# Fitting a nanobody to a pentapeptide repeat protein

How can a binder grip a surface where acidic and basic side chains lie close together, beside nonpolar patches and exposed backbone? A charge that attracts one neighbour may repel another, and a polar group that leaves water needs a new partner. This is the problem posed by the target, a pentapeptide repeats family protein from Streptomycetaceae.

All structures and binding outcomes here are computed, and none comes from a laboratory test.

Target sequence: MDRQQGHPRRLPRLQADGRHAEDVTLDDVLFENCKLDYSTFTRVRTVGPLIFSQCFLRETTFDAADLSTAAFEGCDLRLAEFGGGTYRHLDLRGNDLSQLRGLASLKQVIIDHGQTPQLAEALAAELDVTYGEDLDDK

Starting nanobody: QVQLVESGGGLVQPGGRLRLSCAASGFTSGIKMMQWYRQSPGTERELVAAIWLIWGDIDYGDSVKGRFTISRDNAKTTVYLEMNSLKPEDTATYYCSALGRFTQYWGRGTQVTVSS

Structure prediction before any mutation:
């Protein structure tokens, strides 16, 4: 078992600043304890396992990606966005999903039953719902 | 512990057919997908076919579409790869793989040689 503190076990092809991955295929890649906040993963395709474990992914964007064999566990996903791609079978167990964005793209993902309220909260924010108790405040 | 044992490899002439089997034992409840990979010396492993155990979705590598078929038995303990219209470029060691949430399990491989 390979372990890398804050570095991927198998390095993906990244842009020079290390925050953008575009048009790459990832196979058997582990990001463990990585600081990837504000990163962009565009048209990234998985062929084998892709694991994000204990990563900081605040405001990270996955755009037009195929993450079918990916798993996130113990990650900071505040305001992370999934859009324009295929996320079927993506494993999101073990994360707080309450501030996730792009929920319309997350068809057939894997979650725990206990995460359902978190998705409801994220959807309420995405739809700009009004809570009735807020109508009494000025 | 999950163990994967491949069988059915061998020598076959171009245009021939083979059926590979992968017997899985030592199950964990977390296995999501069974796969076939292949590798020739000096090359990287190549995905050949995959089957998702819960939803039944199937994927094939581009080089084998229309020629190879992945399937499983009713007990979901054995996965098969039917290989038709075999070409010399299909010569490789074929590996069975099982993907759980965090772990990818591998068999020891079975050799397929396509030669006249």
């Amino acid at each position: 078992m390979d372990r890398q503190q804050g570095h991927p076990r198998r390095l993906p092809r990244l842009q020079a600043d290390g925050r953008h991955a575009e048009d790459v295929t990832l196979d058997d890649v582990l990001f463990e304890n990585c600081k990837l906040d504000y990163s962009t993963f565009t048209r990234v395709r998985t062929v084998g396992p892709l694991i994000f474990s204990q990563c900081f992914l605040r405001e990270t964007t996955f755009d037009a990606a195929d993450l079918s064999t990916a798993a996130f566990e113990g990650c900071d996903l505040r305001l992370a966005e999934f859009g324009g791609g295929t996320y079927r079978h993506l494993d999101l167990r073990g994360n707080d999903l309450s501030q996730l964005r792009g929920l319309a793209s997350l068809k057939q993902v894997i979650i725990d039953h206990g995460q359902t309220p978190q998705l409801a909260e994220a959807l309420a924010a995405e739809l700009d719902v009004t809570y009735g108790e807020d109508l009494d405040d000025k | 512990q999950v163990q994967l044992v491949e069988s059915g490899g061998g020598l076959v002439q171009p245009g021939g057919r083979l059926r590979l089997s992968c017997a899985a034992s030592g199950f964990t409840s977390g296995i999501k997908m069974m796969q076939w990979y292949r590798q020739s010396p000096g090359t990287e492993r190549e995905l050949v076919a995959a089957i998702w155990l819960i939803w039944g979705d199937i994927d094939y590598g581009d080089s084998v579409k229309g020629r190879f078929t992945i399937s499983r038995d009713n007990a979901k303990t054995t996965v098969y790869l039917e290989m038709n219209s075999l070409k010399p470029e299909d010569t490789a060691t074929y590996y069975c793989s099982a993907l759980g949430r965090f772990t990818q399990y591998w068999g020891r491989g079975t050799q397929v040689t396509v030669s006249s």

Residues are numbered sequentially along each chain, without an antibody numbering scheme. Each round alters the parent sequence, meaning the best nanobody so far.

## Round 1

Does Trp52Gln improve complementarity with the target?

Result: No, predicted binding worsens, and the parent sequence stays. In the binder's CDR2 loop, Trp52 rests against target Ser68, Thr69 and His89. With glutamine, no reliable binding position emerges, perhaps because a small amide cannot cover the same surface as the broad indole ring.

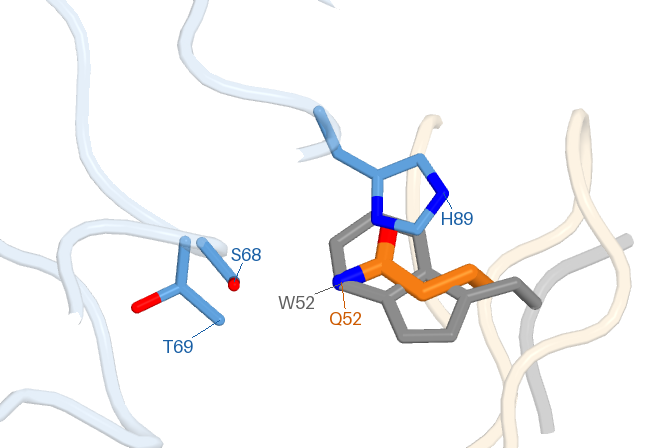
Trp52Gln near Ser68, Thr69 and His89, with the old side chain gray, the new one orange and target residues blue. Dashes in these pictures mark polar contacts in a single prediction; the discussion ignores those that don't recur across predictions.

## Round 2

Would the Arg101Glu variant be preferred over the parent sequence?

Result: No, the parent is predicted to bind better. Arg101, in CDR3, forms a salt bridge with target Asp91 and hydrogen bonds to the backbone of Phe72 and Arg93, though it sits near Arg93's positive charge. The glutamate variant cannot be placed with confidence. Its negative charge may be repelled by target Asp91 and Glu73.

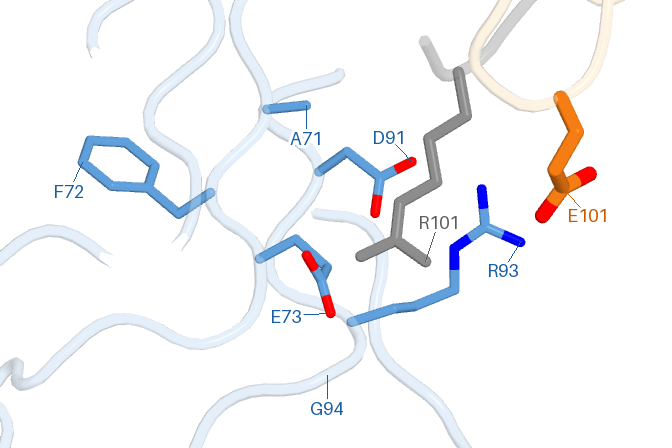
Arg101Glu, overlaid on the parent's pose, near target Glu73, Asp91 and Arg93.

## Round 3

How would Asp57Glu/Arg101Asp change the interaction with the target?

Result: It is expected to weaken it, so neither change is kept. In the parent, CDR2's Asp57 pairs with target Arg88 and hydrogen bonds to His89. The variant has no dependable pose. Another acid at 101 is a plausible cause, but the longer side chain at 57 could also contribute.

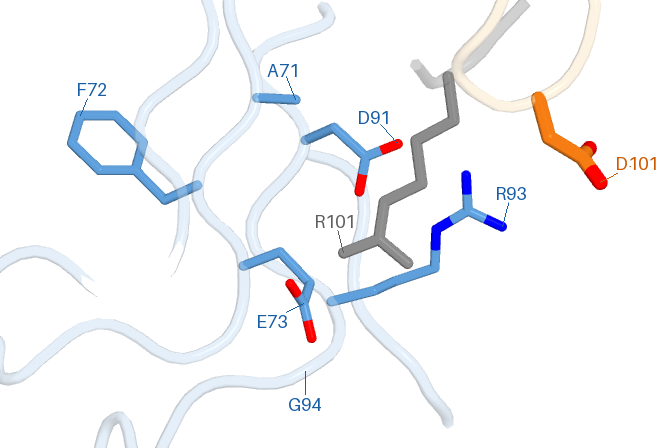
Arg101Asp, overlaid on the parent's pose, near target Glu73, Asp91 and Arg93.

## Round 4

Would ordering Trp55Asp/Asp57Ile give me a better binder?

Result: Yes, a better one by prediction, and it becomes the parent sequence. In CDR2, Trp55 only leans on target His89, whereas Asp55 also hydrogen bonds to it. Ile57 gives up the salt bridge to Arg88 and the bond to His89, and lies against Arg88 instead, whose long side chain offers some nonpolar surface. The binder also shifts, and neither change can be credited alone.

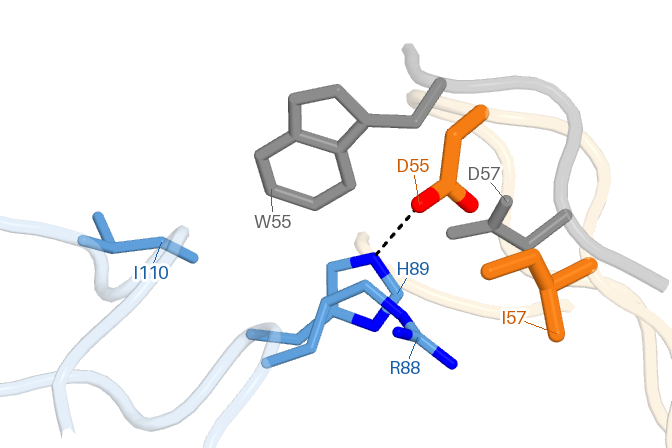
Trp55Asp/Asp57Ile near target Arg88, His89 and Ile110.

## Round 5

Is binding diminished in the Met33Arg variant?

Result: No, modelled binding is enhanced, and the change is carried forward. Met33, in CDR1, touches target Thr69, while arginine hydrogen bonds to the backbone of Val47. Its length and hydrogen-donating tip probably suit that role. As the pose shifts, the binder's framework Tyr37 regains a bond to the same backbone, and its Phe102 meets target Ile51 again.

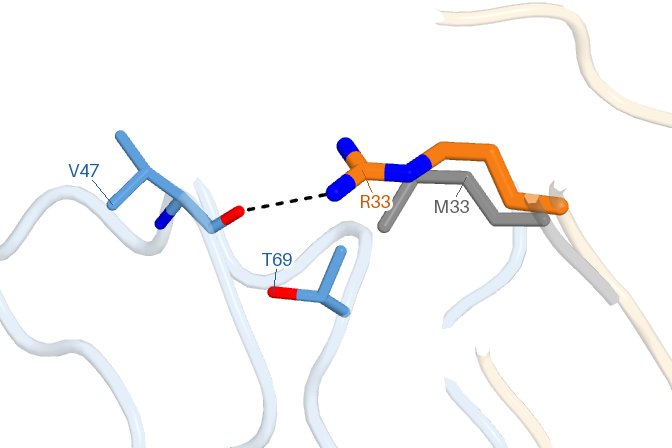
Met33Arg near target Val47 and Thr69.

## Round 6

Does Asp55Arg/Tyr105Ile improve the fit at the interface?

Result: No, predicted binding worsens greatly, and the parent sequence stands. Asp55 bonds to target His89, while CDR3's Tyr105 only grazes Gln5. No trustworthy pose is found for the variant. A positive charge near target Arg88 may be to blame, although the change at 105 cannot be ruled out.

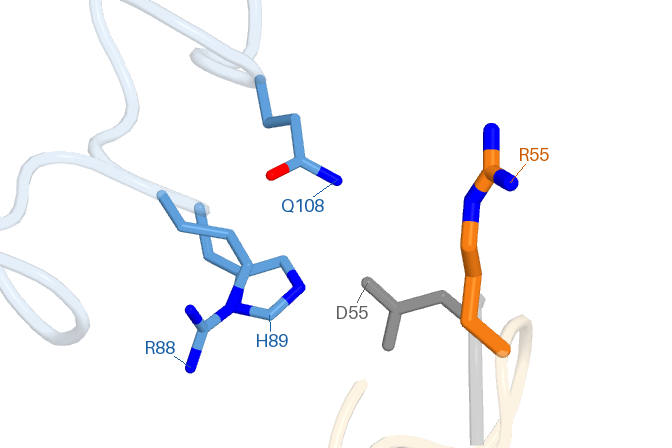
Asp55Arg, overlaid on the parent's pose, near target Arg88, His89 and Gln108.

## Round 7

Would Ile57Trp/Arg101Met be preferred for engaging the target?

Result: No, the parent is predicted to bind better and is retained. Trp57 touches target His89 as well as Arg88. Met101 lies against Glu73 and Arg93 but cannot make arginine's salt bridge or hydrogen bonds. The binder's Arg33 and Tyr37 also lose their bonds to the Val47 backbone. Either change could be responsible.

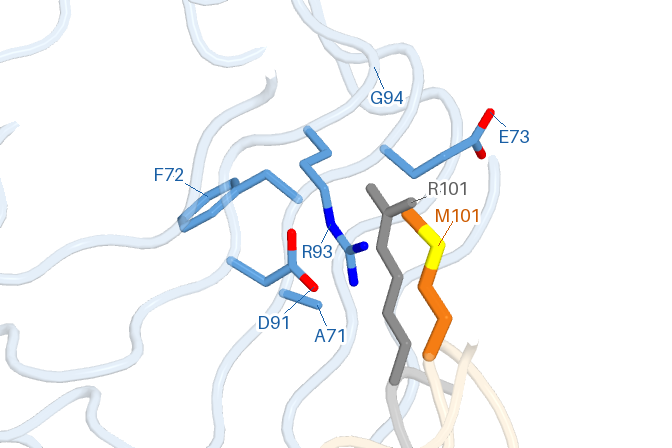
Arg101Met near target Glu73, Asp91 and Arg93.

## Round 8

How would Thr103Ser affect the interaction?

Result: It likely wouldn't change it: predicted binding is about the same, and the parent sequence stays. Thr103, in CDR3, just brushes target Gly6, and serine has no lasting contact. The lost methyl group seems to contribute little.

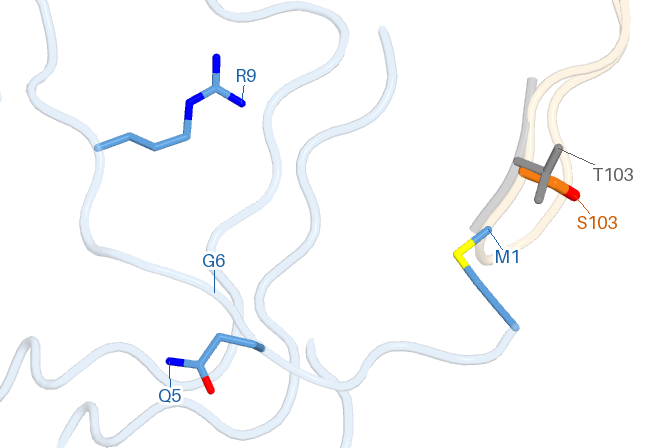
Thr103Ser near target Gln5, Gly6 and Arg9.

## Round 9

Would ordering Trp52Met give me a better binder than I have now?

Result: No, the prediction is a far worse binder, and the change is dropped. Tryptophan's contact with target Ser68, Thr69 and His89 gives way to an uncertain pose. Methionine is nonpolar but thin and flexible, which suggests that this patch needs shape as well as hydrophobicity.

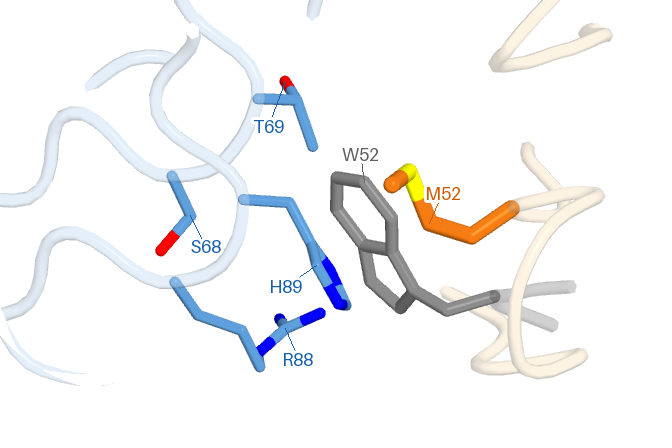
Trp52Met near target Ser68, Thr69, Arg88 and His89.

## Round 10

Does the Arg101Gln variant lose binding strength?

Result: No, predicted binding is greatly enhanced, and this becomes the parent sequence. Glutamine still lies against target Asp91 and Arg93, without arginine's salt bridge and backbone bonds. The binder's Phe102 gains contact with target Ala71 and Phe72, while its Tyr37 leaves the Val47 backbone and settles against Asp27. A neutral, polar side chain may suit this spot because it repels neither Asp91 nor Arg93.

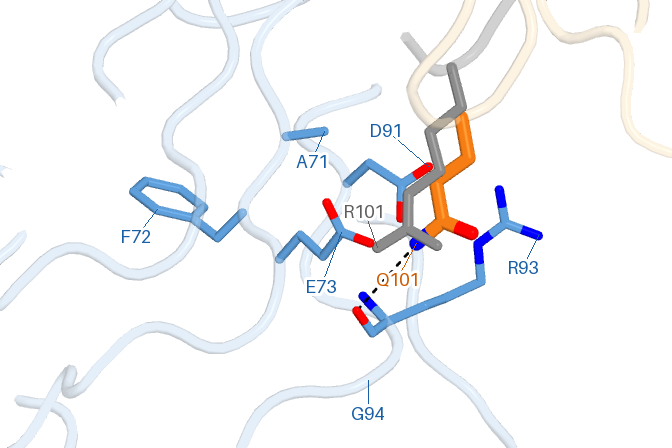
Arg101Gln near target Phe72, Glu73, Asp91 and Arg93.

## Round 11

Does Arg33Ser make the two surfaces more complementary?

Result: No, computed binding worsens sharply, so arginine stays. Serine, probably too short, loses the bond to the target's Val47 backbone. The binder moves, its Tyr37 leaving target Asp27 and its Phe102 leaving Phe72. New contacts, from binder Ile54 to target Ile110 and a salt bridge from binder Asp59 to Arg88, apparently do not compensate.

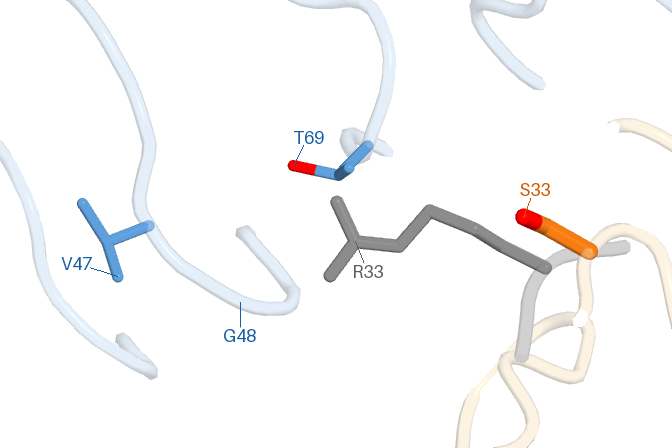
Arg33Ser near target Val47, Gly48 and Thr69.

## Round 12

Would the Asp55Ser variant be favored over the parent sequence?

Result: No, the parent is expected to bind far better and remains in place. Asp55 hydrogen bonds to target His89, while the serine variant has no convincing pose. A short, neutral hydroxyl may lack the reach or charge that helps aspartate near His89 and Arg88.

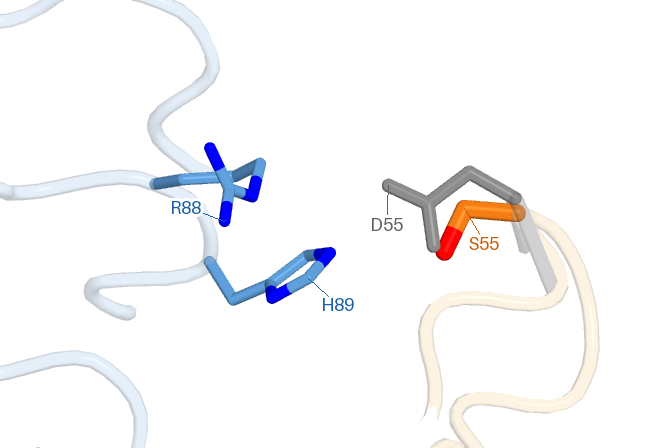
Asp55Ser, overlaid on the parent's pose, near target Arg88 and His89.

## Round 13

What would Arg33His/Thr103Asn do to the interaction?

Result: It is predicted to weaken it greatly, and both changes are discarded. His33 loses the bond to the target's Val47 backbone, and neither new side chain keeps a steady contact. In the shifted pose, binder Tyr37 leaves Asp27 and Gln101 leaves Asp91, though the backbone of binder Ser29 bonds to Arg93. Position 33 is the likelier cause, since Thr103 only skims target Gln4, but the pair does not prove it.

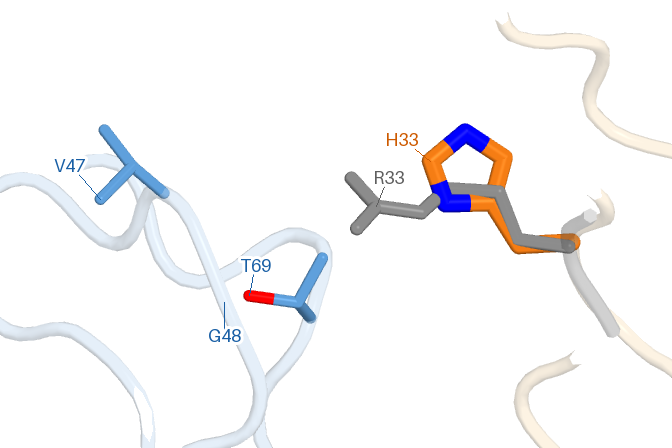
Arg33His near target Val47, Gly48 and Thr69.

## Round 14

Would I get a better binder by ordering Arg33Leu?

Result: No, a much worse one in the prediction, so the parent sequence is kept. Leucine's side chain cannot hydrogen bond to the target's Val47 backbone and scarcely reaches Thr69. Binder Tyr37 again loses Asp27, suggesting that Arg33 helps hold this part of the interface in place.

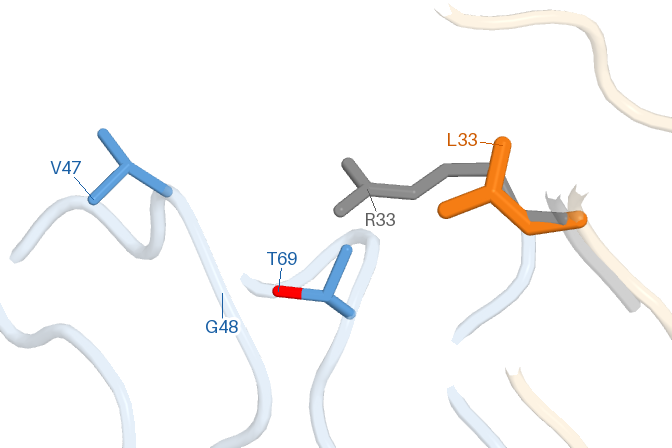
Arg33Leu near target Val47, Gly48 and Thr69.

## Round 15

Is binding diminished by Gln101Phe?

Result: Yes, predicted binding is greatly diminished, and glutamine stays. Gln101 fits against target Asp91 and Arg93, but the phenylalanine variant cannot be positioned reliably. A rigid, nonpolar ring may crowd these charged groups or shield them from water.

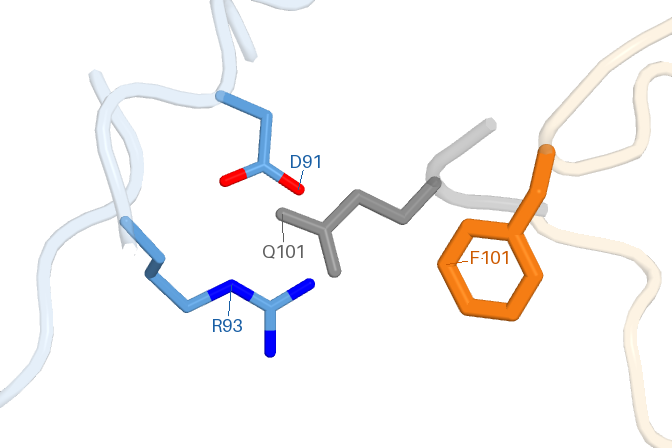
Gln101Phe near target Asp91 and Arg93.

## Round 16

Does Trp52Lys improve complementarity with the target?

Result: No, modelled binding is far worse, and the change is rejected. Trp52 covers target Ser68, Thr69 and His89, whereas lysine yields no credible pose. Like glutamine and methionine it lacks a broad ring, and it also brings positive charge near target Arg88.

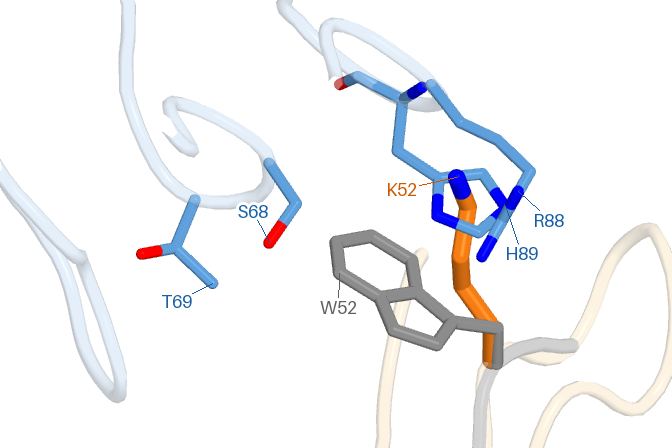
Trp52Lys, overlaid on the parent's pose, near target Ser68, Thr69, Arg88 and His89.

## The resulting design

The best design comes from round 10 and carries Met33Arg/Trp55Asp/Asp57Ile/Arg101Gln. Its interface is modelled with confidence, and it is predicted to bind far better than the starting nanobody.

Final sequence: QVQLVESGGGLVQPGGRLRLSCAASGFTSGIKRMQWYRQSPGTERELVAAIWLIDGIIDYGDSVKGRFTISRDNAKTTVYLEMNSLKPEDTATYYCSALGQFTQYWGRGTQVTVSS

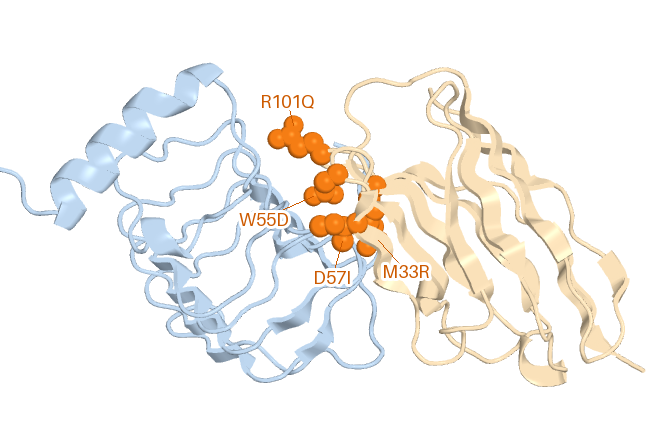
The final complex, with the target pale blue, the binder pale orange and the side chains that differ from the start as orange spheres.

## What does this target want from a binder?

The predictions favor a long hydrogen-bond donor, arginine, at binder position 33 for the target's Val47 backbone, and a broad tryptophan ring at 52 over Ser68, Thr69 and His89. They favor aspartate at 55 for His89, together with isoleucine at 57 against Arg88. At 101, between Asp91 and Arg93, neutral glutamine does best, even though arginine offers a salt bridge.

Other binder residues support the modelled interface but remain untested. Lys32 pairs with target Asp91, Tyr37 bonds to Asp27, Leu99 and Gln104 rest on Pro49, and Phe102 covers Ile51 and Ala71 through Glu73. Position 103 tolerates serine.

The predictions argue against shorter or nonpolar side chains at 33, flexible replacements for the ring at 52, serine and possibly arginine at 55, and acids or a nonpolar ring at 101.